The target is large ribosomal subunit protein uL10 from Lactobacillaceae: MKKDVLEAKKQEVKKFADLLKNSKSAIVVNYRGLKVGQMTKLRKALYKASSSFHVVKNNILVRAANEVGYKGFEKFSKGPTAVAFATKDPIEPSKILLKMSKATKGVVEFKGGVIDGKMVPVKTIETYASLPSRKELLSTLANVLQDPIRKVALIVKAMAEKKSKAGNDAA

The starting design is a 65-residue minibinder: DDDDGDDGDERNLRAIRRIPRRTRRFIRTIRRLLRVLDNGEDGEAMAYLLIYQRIQRMRRFIPSV

This is the structural model for those sequences.
């Protein structure tokens, strides 16, 4: 009986250690007070983003983090804890979780996480979550590239008008 | 030939030289970061953030005409 419980706990630790090692990001949140319908909506949104959402006991998560080499992970693991693991886009789970946090007026609360294989504080996660979408970012990039080209063209035009005037005098 | 008109032309020439150099450096940096983003390389999230920050910096440096 004690032996069976220890083996199940070891397997659960290995599961989360593998998730932490293999994911592009792992975002730790407090989920206390999230209604069943809200939880279902959150799981569906994360699934569409190639991500998963796991409720996990704090001692399991801390042990898994230590196995992977994330020291000091226990500061993220106080109270009811869940983790979103991303396999495709390291930023998208943070955006989805921030959206749910705003929609629930703070019921979902960031505690910290791992992004790009590094432990990050809440402020960093909020910064990533607030970034524009990839489509919006690329659209803004295109606009920014046009501004310097337009400015160079105006300066070149002004110089050409002066050279034409000077050339007439020299001829 | 010590007239004030030549000062305006020199400022315009210096501005023209600065814009292509800054723009070329910006494009080179953005291409590198976009490659990290598209290929899913290590530091993908940081590359996304740096692209955003570089865009914002470029906007401040080149005001609208």
């Amino acid at each position: 009986m004690k032996k069976d419980v220890l083996e199940a706990k070891k397997q659960e630790v290995k599961k989360f250690a593998d998730l932490l090692k293999n994911s592009k990001s792992a975002i730790v949140v407090n989920y206390r007070g999230l209604k069943v319908g809200q939880m279902t909506k959150l799981r569906k949104a994360l699934y569409k983003a190639s991500s998963s959402f796991h409720v996990v006991k704090n001692n399991i998560l801390v042990r898994a983090a230590n196995e992977v080499g994330y020291k000091g992970f226990e500061k993220f693991s106080k109270g009811p804890t869940a983790v979103a693991f991303a396999t495709k886009d390291p930023i998208e789970p943070s955006k989805i979780l921030l959206k749910m946090s705003k929609a629930t007026k703070g019921v979902v609360e960031f505690k910290g996480g791992v992004i790009d294989g590094k432990m990050v504080p809440v402020k960093t996660i909020e910064t990533y979550a607030s970034l524009p979408s990839r489509k919006e970012l690329l659209s803004t990039l295109a606009n920014v590239l046009q501004d310097p080209i337009r400015k160079v063209a105006l300066i070149v035009k002004a110089m050409a008008e002066k050279k034409s005037k000077a050339g007439n005098d020299a001829a | 030939d010590d007239d004030d008109g030549d000062d305006g032309d020199e400022r315009n020439l210096r501005a023209i030289r600065r814009i292509p150099r800054r723009t070329r450096r910006f494009i080179r940096t953005i291409r590198r970061l976009l490659r990290v983003l598209d290929n899913g390389e290590d530091g993908e999230a940081m590359a996304y953030l740096l692209i955003y920050q570089r865009i914002q910096r470029m906007r401040r440096f080149i005001p609208s005409v």

The binder lays two helices against the target. Much of the site is a helical stretch running from R134 to K163, lined with hydrophobic residues such as L137, L141, V144, L145, P148 and M159. Beside it lies a patch formed by the target's K24, P90, I91, D116, Y128 and L131.

All structures here are predictions, and every effect on binding comes from calculation rather than experiment. Each variant is compared with the reference, the best design up to that point.

## Variant 1: M46R

With M46R, computed binding is essentially unchanged. This position in the binder's second helix hydrogen-bonds to target D116 through its backbone, which arginine does just as methionine did. The starting design remains the reference.

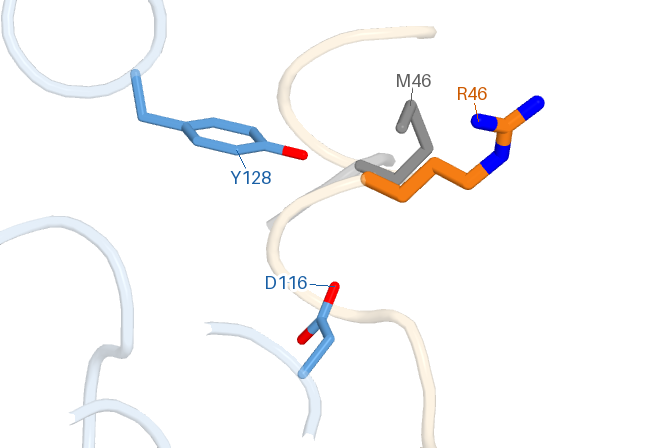
M46R near target D116 and Y128, with the old side chain in gray, the new one in orange and target residues in blue. Here and below, any dashes link polar atoms that lie close in one sampled model; the text goes by what most predictions agree on, which may be fewer bonds.

## Variant 2: A45S+Y52R

A45S+Y52R sends computed binding sharply down, and no reliable complex is predicted. In the reference, A45 nestles against target P90, I91 and Y128, while Y52 covers L131, P132 and L137. Both substitutions put polar groups on largely greasy surfaces, a plausible cost, though their shares cannot be separated.

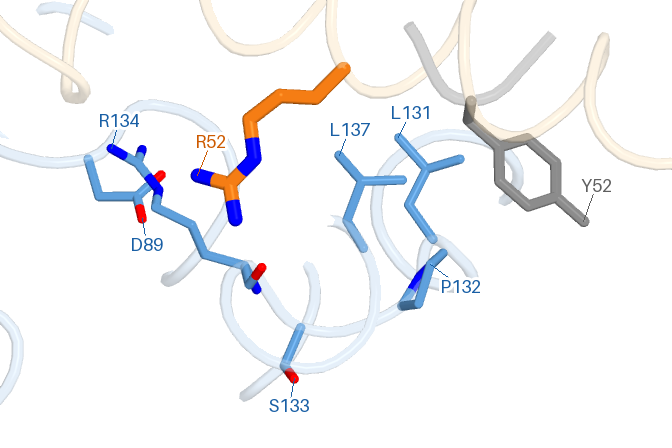
Y52R, overlaid on the reference pose, with target L131, P132 and L137.

## Variant 3: L34V+I51E

Computed binding falls steeply with L34V+I51E, leaving the binder's placement uncertain. L34 only grazed target L138, whereas I51 rested on L137. Burying glutamate against a leucine would be expensive, but the shorter valine may contribute too.

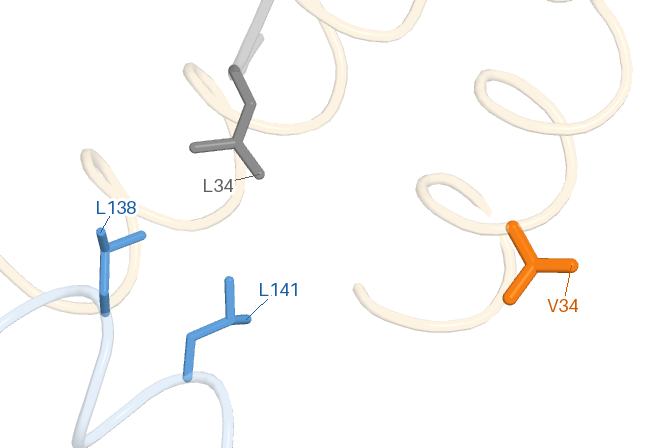
L34V, superimposed on the reference pose, beside target L138 and L141.

## Variant 4: I30V+L37E

I30V+L37E lowers computed binding, again without a trustworthy pose. Both positions are in the first helix, where I30 touched target L141 and L37 lay against R134. Glutamate might seem a natural partner for that arginine, but trimming one hydrophobic side chain and charging another apparently costs more than any attraction returns.

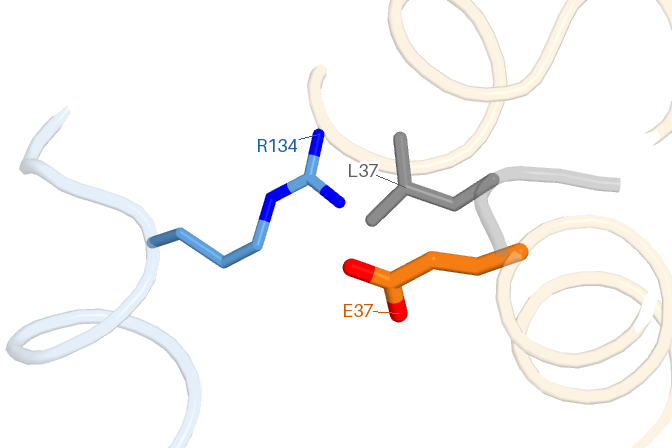
L37E, placed on the reference pose, next to target R134.

## Variant 5: G43R

G43R leaves computed binding about where it was. In the loop between the binder's helices, glycine and arginine alike only brush target D116, and no salt bridge forms. Binder N12 picks up a contact with target M159, but the reference stands.

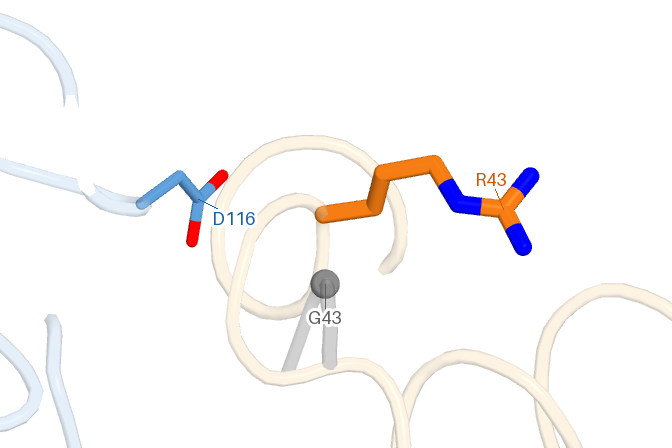
G43R beside target D116.

## Variant 6: I16V+Y48V

Computed binding holds roughly level with I16V+Y48V. Position 16 trades target I155 for M159. V48 keeps the tyrosine's contacts with target I91, L131 and L137, but gives up packing on R134 and hydrogen bonds to the backbone of P132, S133 and R134. Binder D9 also loses its salt bridge to target K162. The hydrophobic contacts at 48 may matter more than its hydrogen bonds. Neither substitution is kept.

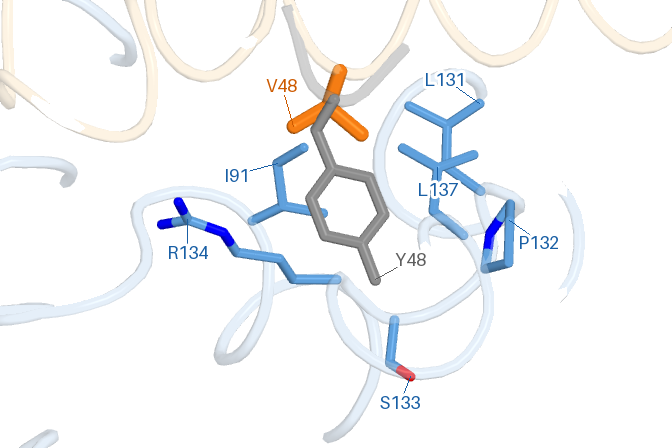
Y48V among target I91, L131, P132, S133, R134 and L137.

## Variant 7: A15G+F26Y+E44N+I62T

For A15G+F26Y+E44N+I62T, computed binding goes down and the pose becomes unreliable. A15 had little contact, but F26 sat on target L141, V144 and L145, E44 formed salt bridges with K24 and R134, and I62 met D147 and P148. Added polarity, lost charge pairs or a helix loosened by glycine could each be responsible.

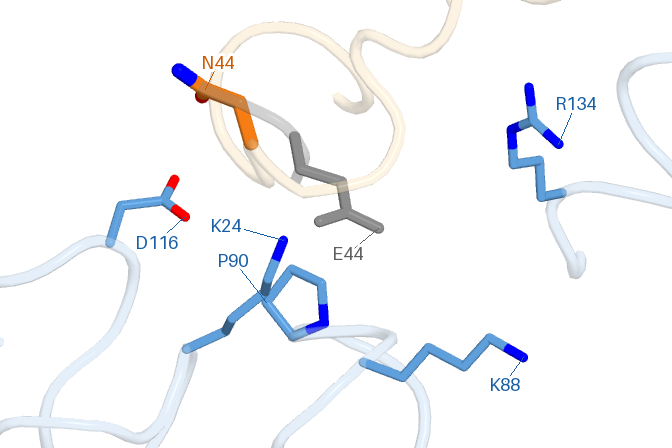
E44N with target K24, P90, D116 and R134.

## Variant 8: M58F

M58F raises computed binding. Methionine in the second helix reached only target V144, while phenylalanine spans V144 and P148. A broad, flat ring probably covers this nonpolar surface more fully. Binder N12 also gains contact with target M159. This variant becomes the reference.

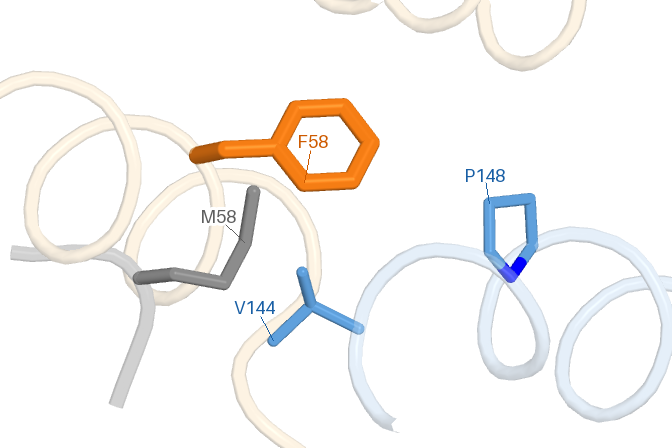
M58F against target V144 and P148.

## Variant 9: E44M+M46R

Computed binding goes up with E44M+M46R, and both are carried forward. Position 44 gives up its salt bridges and instead packs against target K24, still touching P90. Both positions keep their backbone hydrogen bonds to D116. Meanwhile, binder D38 takes over the pairing with target R134, and the backbone of binder G40 bonds to K24.

Since M46R alone did little earlier, E44M is the likelier cause. Methionine may suit the hydrocarbon stem of the lysine while neighboring residues satisfy the charges.

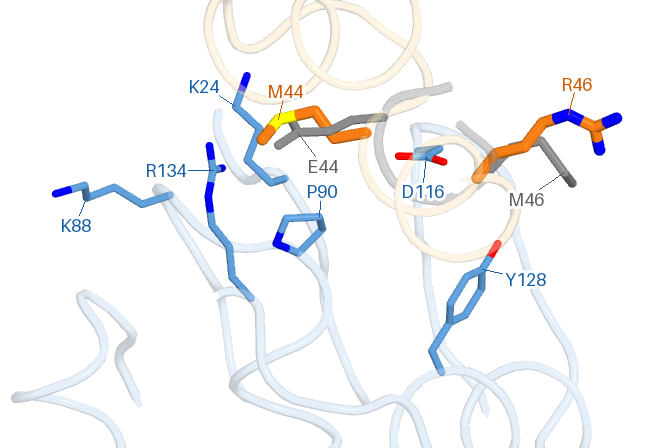
E44M+M46R near target K24, P90, D116, Y128 and R134.

## Variant 10: L49P

L49P brings a large drop in computed binding, with no dependable pose. Leucine lay against target Y128 and L131. Proline has less reach and cannot donate a backbone hydrogen bond, so it probably distorts the second helix where several interface residues cluster.

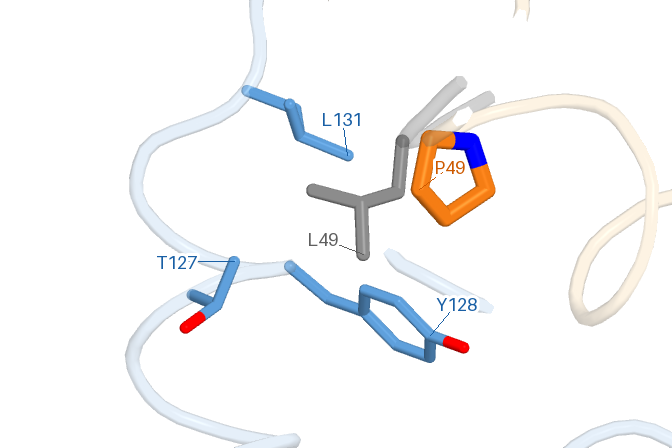
L49P near target T127, Y128 and L131.

## Variant 11: P20I

With P20I, computed binding rises, giving a new reference. The contacts do not explain it: neither residue steadily touches the target, and binder I62 even loses contact with target K151. Removing a proline from the first helix may help it hold its shape.

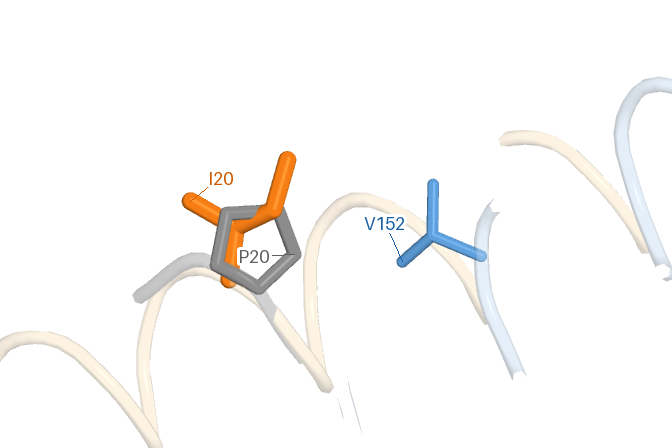
P20I with target V152.

## Variant 12: L37D+M44E

L37D+M44E takes computed binding down. L37 only skimmed target R134, and aspartate makes no lasting contact. E44 regains a salt bridge to target K24, but the binder loses the D38 pairing with R134, the G40 bond to K24 and the L34 contact with L138. Two extra acids near D38 may disrupt that arrangement, though neither can be blamed alone.

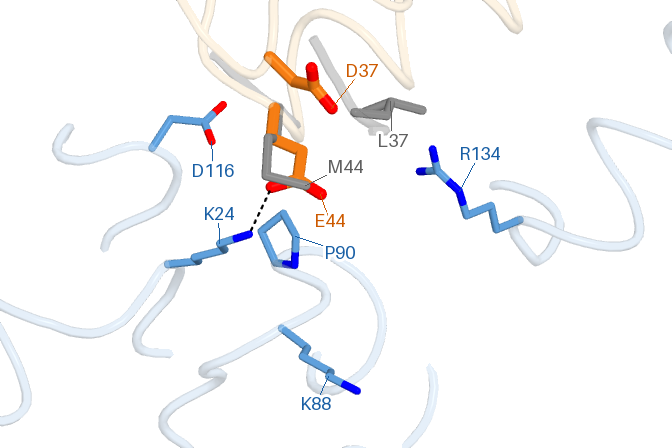
L37D+M44E near target K24, P90, D116 and R134.

## Variant 13: N12A

N12A makes no real difference to computed binding. Alanine retains the contact with target M159 and lets go of I155, while binder I55 slips off target L137. Asparagine's amide seems dispensable here, and the reference is unchanged.

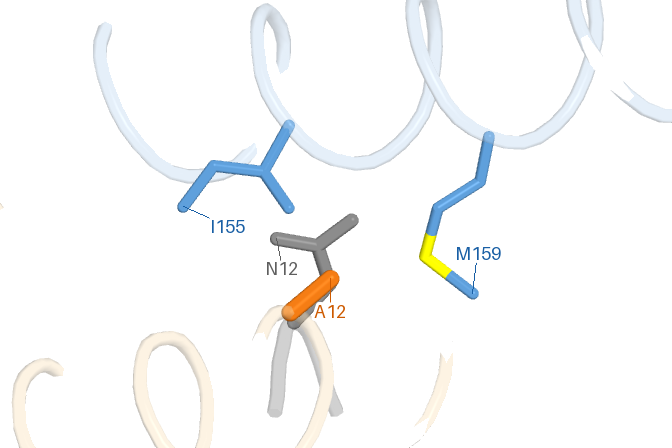
N12A beside target I155 and M159.

## Variant 14: N12A+L34F+Y52F+P63R

Computed binding climbs with N12A+L34F+Y52F+P63R, and all four enter the reference. F34 reaches target R134, L137 and L138, where leucine met only L138. F52 preserves the tyrosine's contacts with L131, P132 and L137 without a hydroxyl. R63 replaces another helical proline and just reaches target K151, while A12 stays on M159.

N12A was neutral alone, which points to the other three. The wider packing of F34 is an appealing explanation, but no variant isolates it.

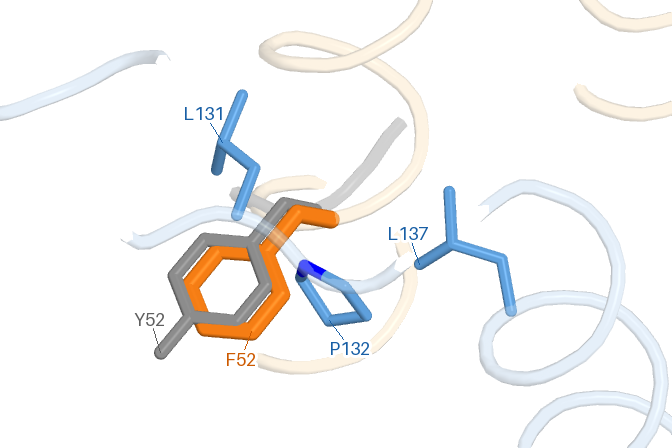
Y52F against target L131, P132 and L137.

## Variant 15: D38S+M44N

D38S+M44N drives computed binding far down. Serine loses the salt bridge to target R134, and asparagine loses the packing on K24 and P90, keeping only the backbone bond to D116. Binder F34 also comes away from R134 and L137. Binder Y48 exchanges its hydrogen bond to target D89 for bonds to the P132 and S133 backbone, which apparently cannot compensate.

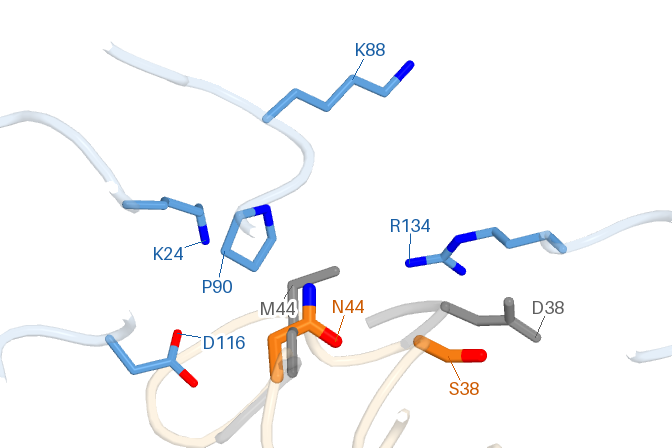
D38S+M44N near target K24, P90, D116 and R134.

## Variant 16: L49F

Computed binding barely moves with L49F. The ring keeps leucine's contact with target L131 and adds T127. The position seems to have room for a larger hydrophobic residue without rewarding it, so leucine stays.

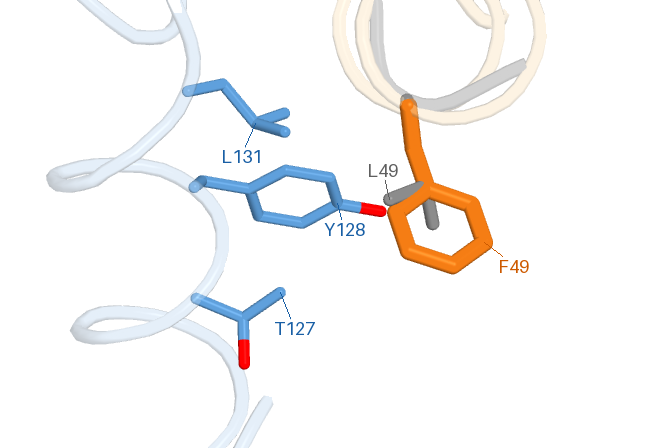
L49F with target T127, Y128 and L131.

## Variant 17: V65S

V65S gives about the same computed binding and is not adopted. The binder's terminal residue stops packing against target K151 but retains its backbone hydrogen bond there, suggesting that the side chain matters little.

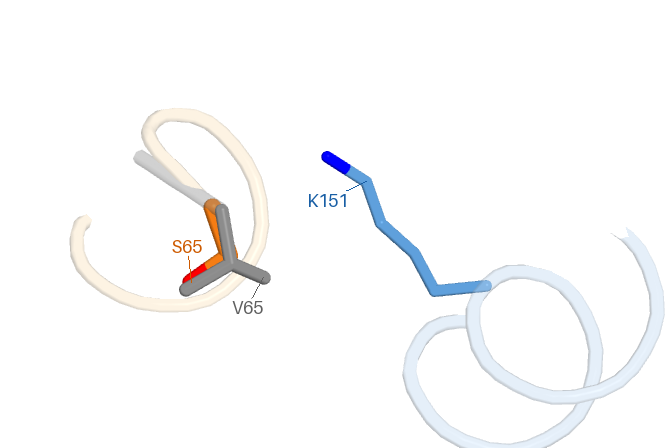
V65S beside target K151.

## Variant 18: D38Q

D38Q reduces computed binding. Neutral glutamine hardly touches target R134, so the salt bridge disappears, and binder F34 again loses R134 and L137. New contacts from binder T23 to target P148 and from L49 to Y128 do not make up the difference. Because F34 also loses these contacts in the variant containing D38S, the aspartate may help hold R134 where the ring can pack against it.

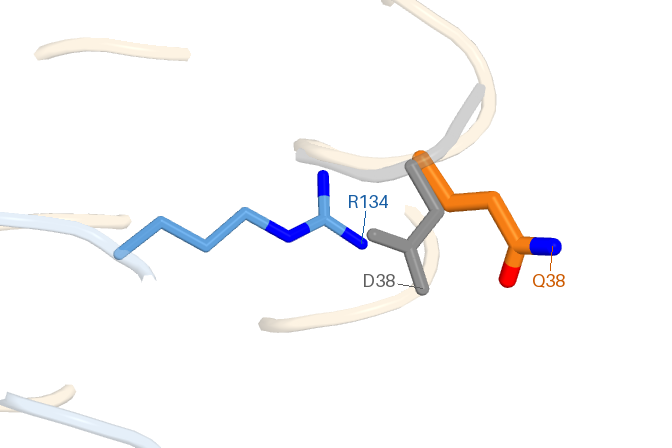
D38Q next to target R134.

## What this target wants

The best design is variant 14, which carries N12A, P20I, L34F, E44M, M46R, Y52F, M58F and P63R. Its computed binding is far above that of the start, and its interface is confidently predicted.

Its sequence is: DDDDGDDGDERALRAIRRIIRRTRRFIRTIRRLFRVLDNGEDGMARAYLLIFQRIQRFRRFIRSV

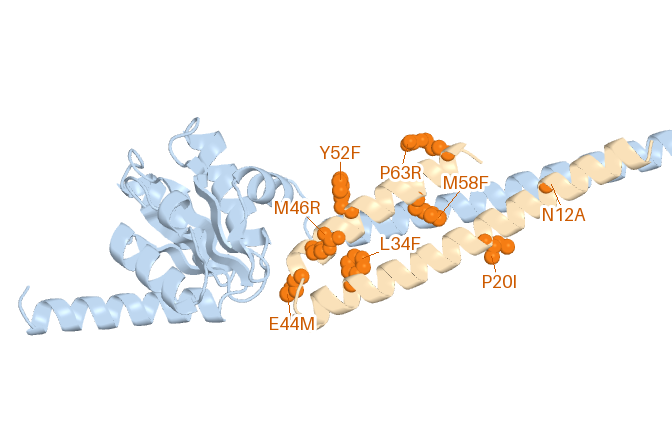
The final complex, with the target in pale blue, the binder in pale orange and side chains that differ from the start as orange spheres.

The predictions favor a continuous hydrophobic face across both binder helices. L13, I16 and I19 cover the target from P148 to M159, while F26, I27, I30 and I55 gather around L141 and L145. F34, I51 and F52 surround target L137. Phenylalanine at 58, spanning target V144 and P148, is the clearest case for a larger side chain.

Near the binder's loop, the models favor aspartate at 38 to pair with target R134, and methionine at 44 to pack on K24 and P90. Backbone groups at 44 to 46 engage target D116, with a small alanine at 45 and hydrophobic side chains at 48 and 49 close by. Positions 12, 43, 46 and 65 appear more forgiving.

The predictions argue against proline at helical positions 20 and 49, and against neutralizing D38. Less certainly, since those substitutions came in groups, they disfavor asparagine at 44, acids at 37, and polar or charged residues at 45, 51 and 52. A charge seems to earn its place here when it forms a specific pair without displacing good packing.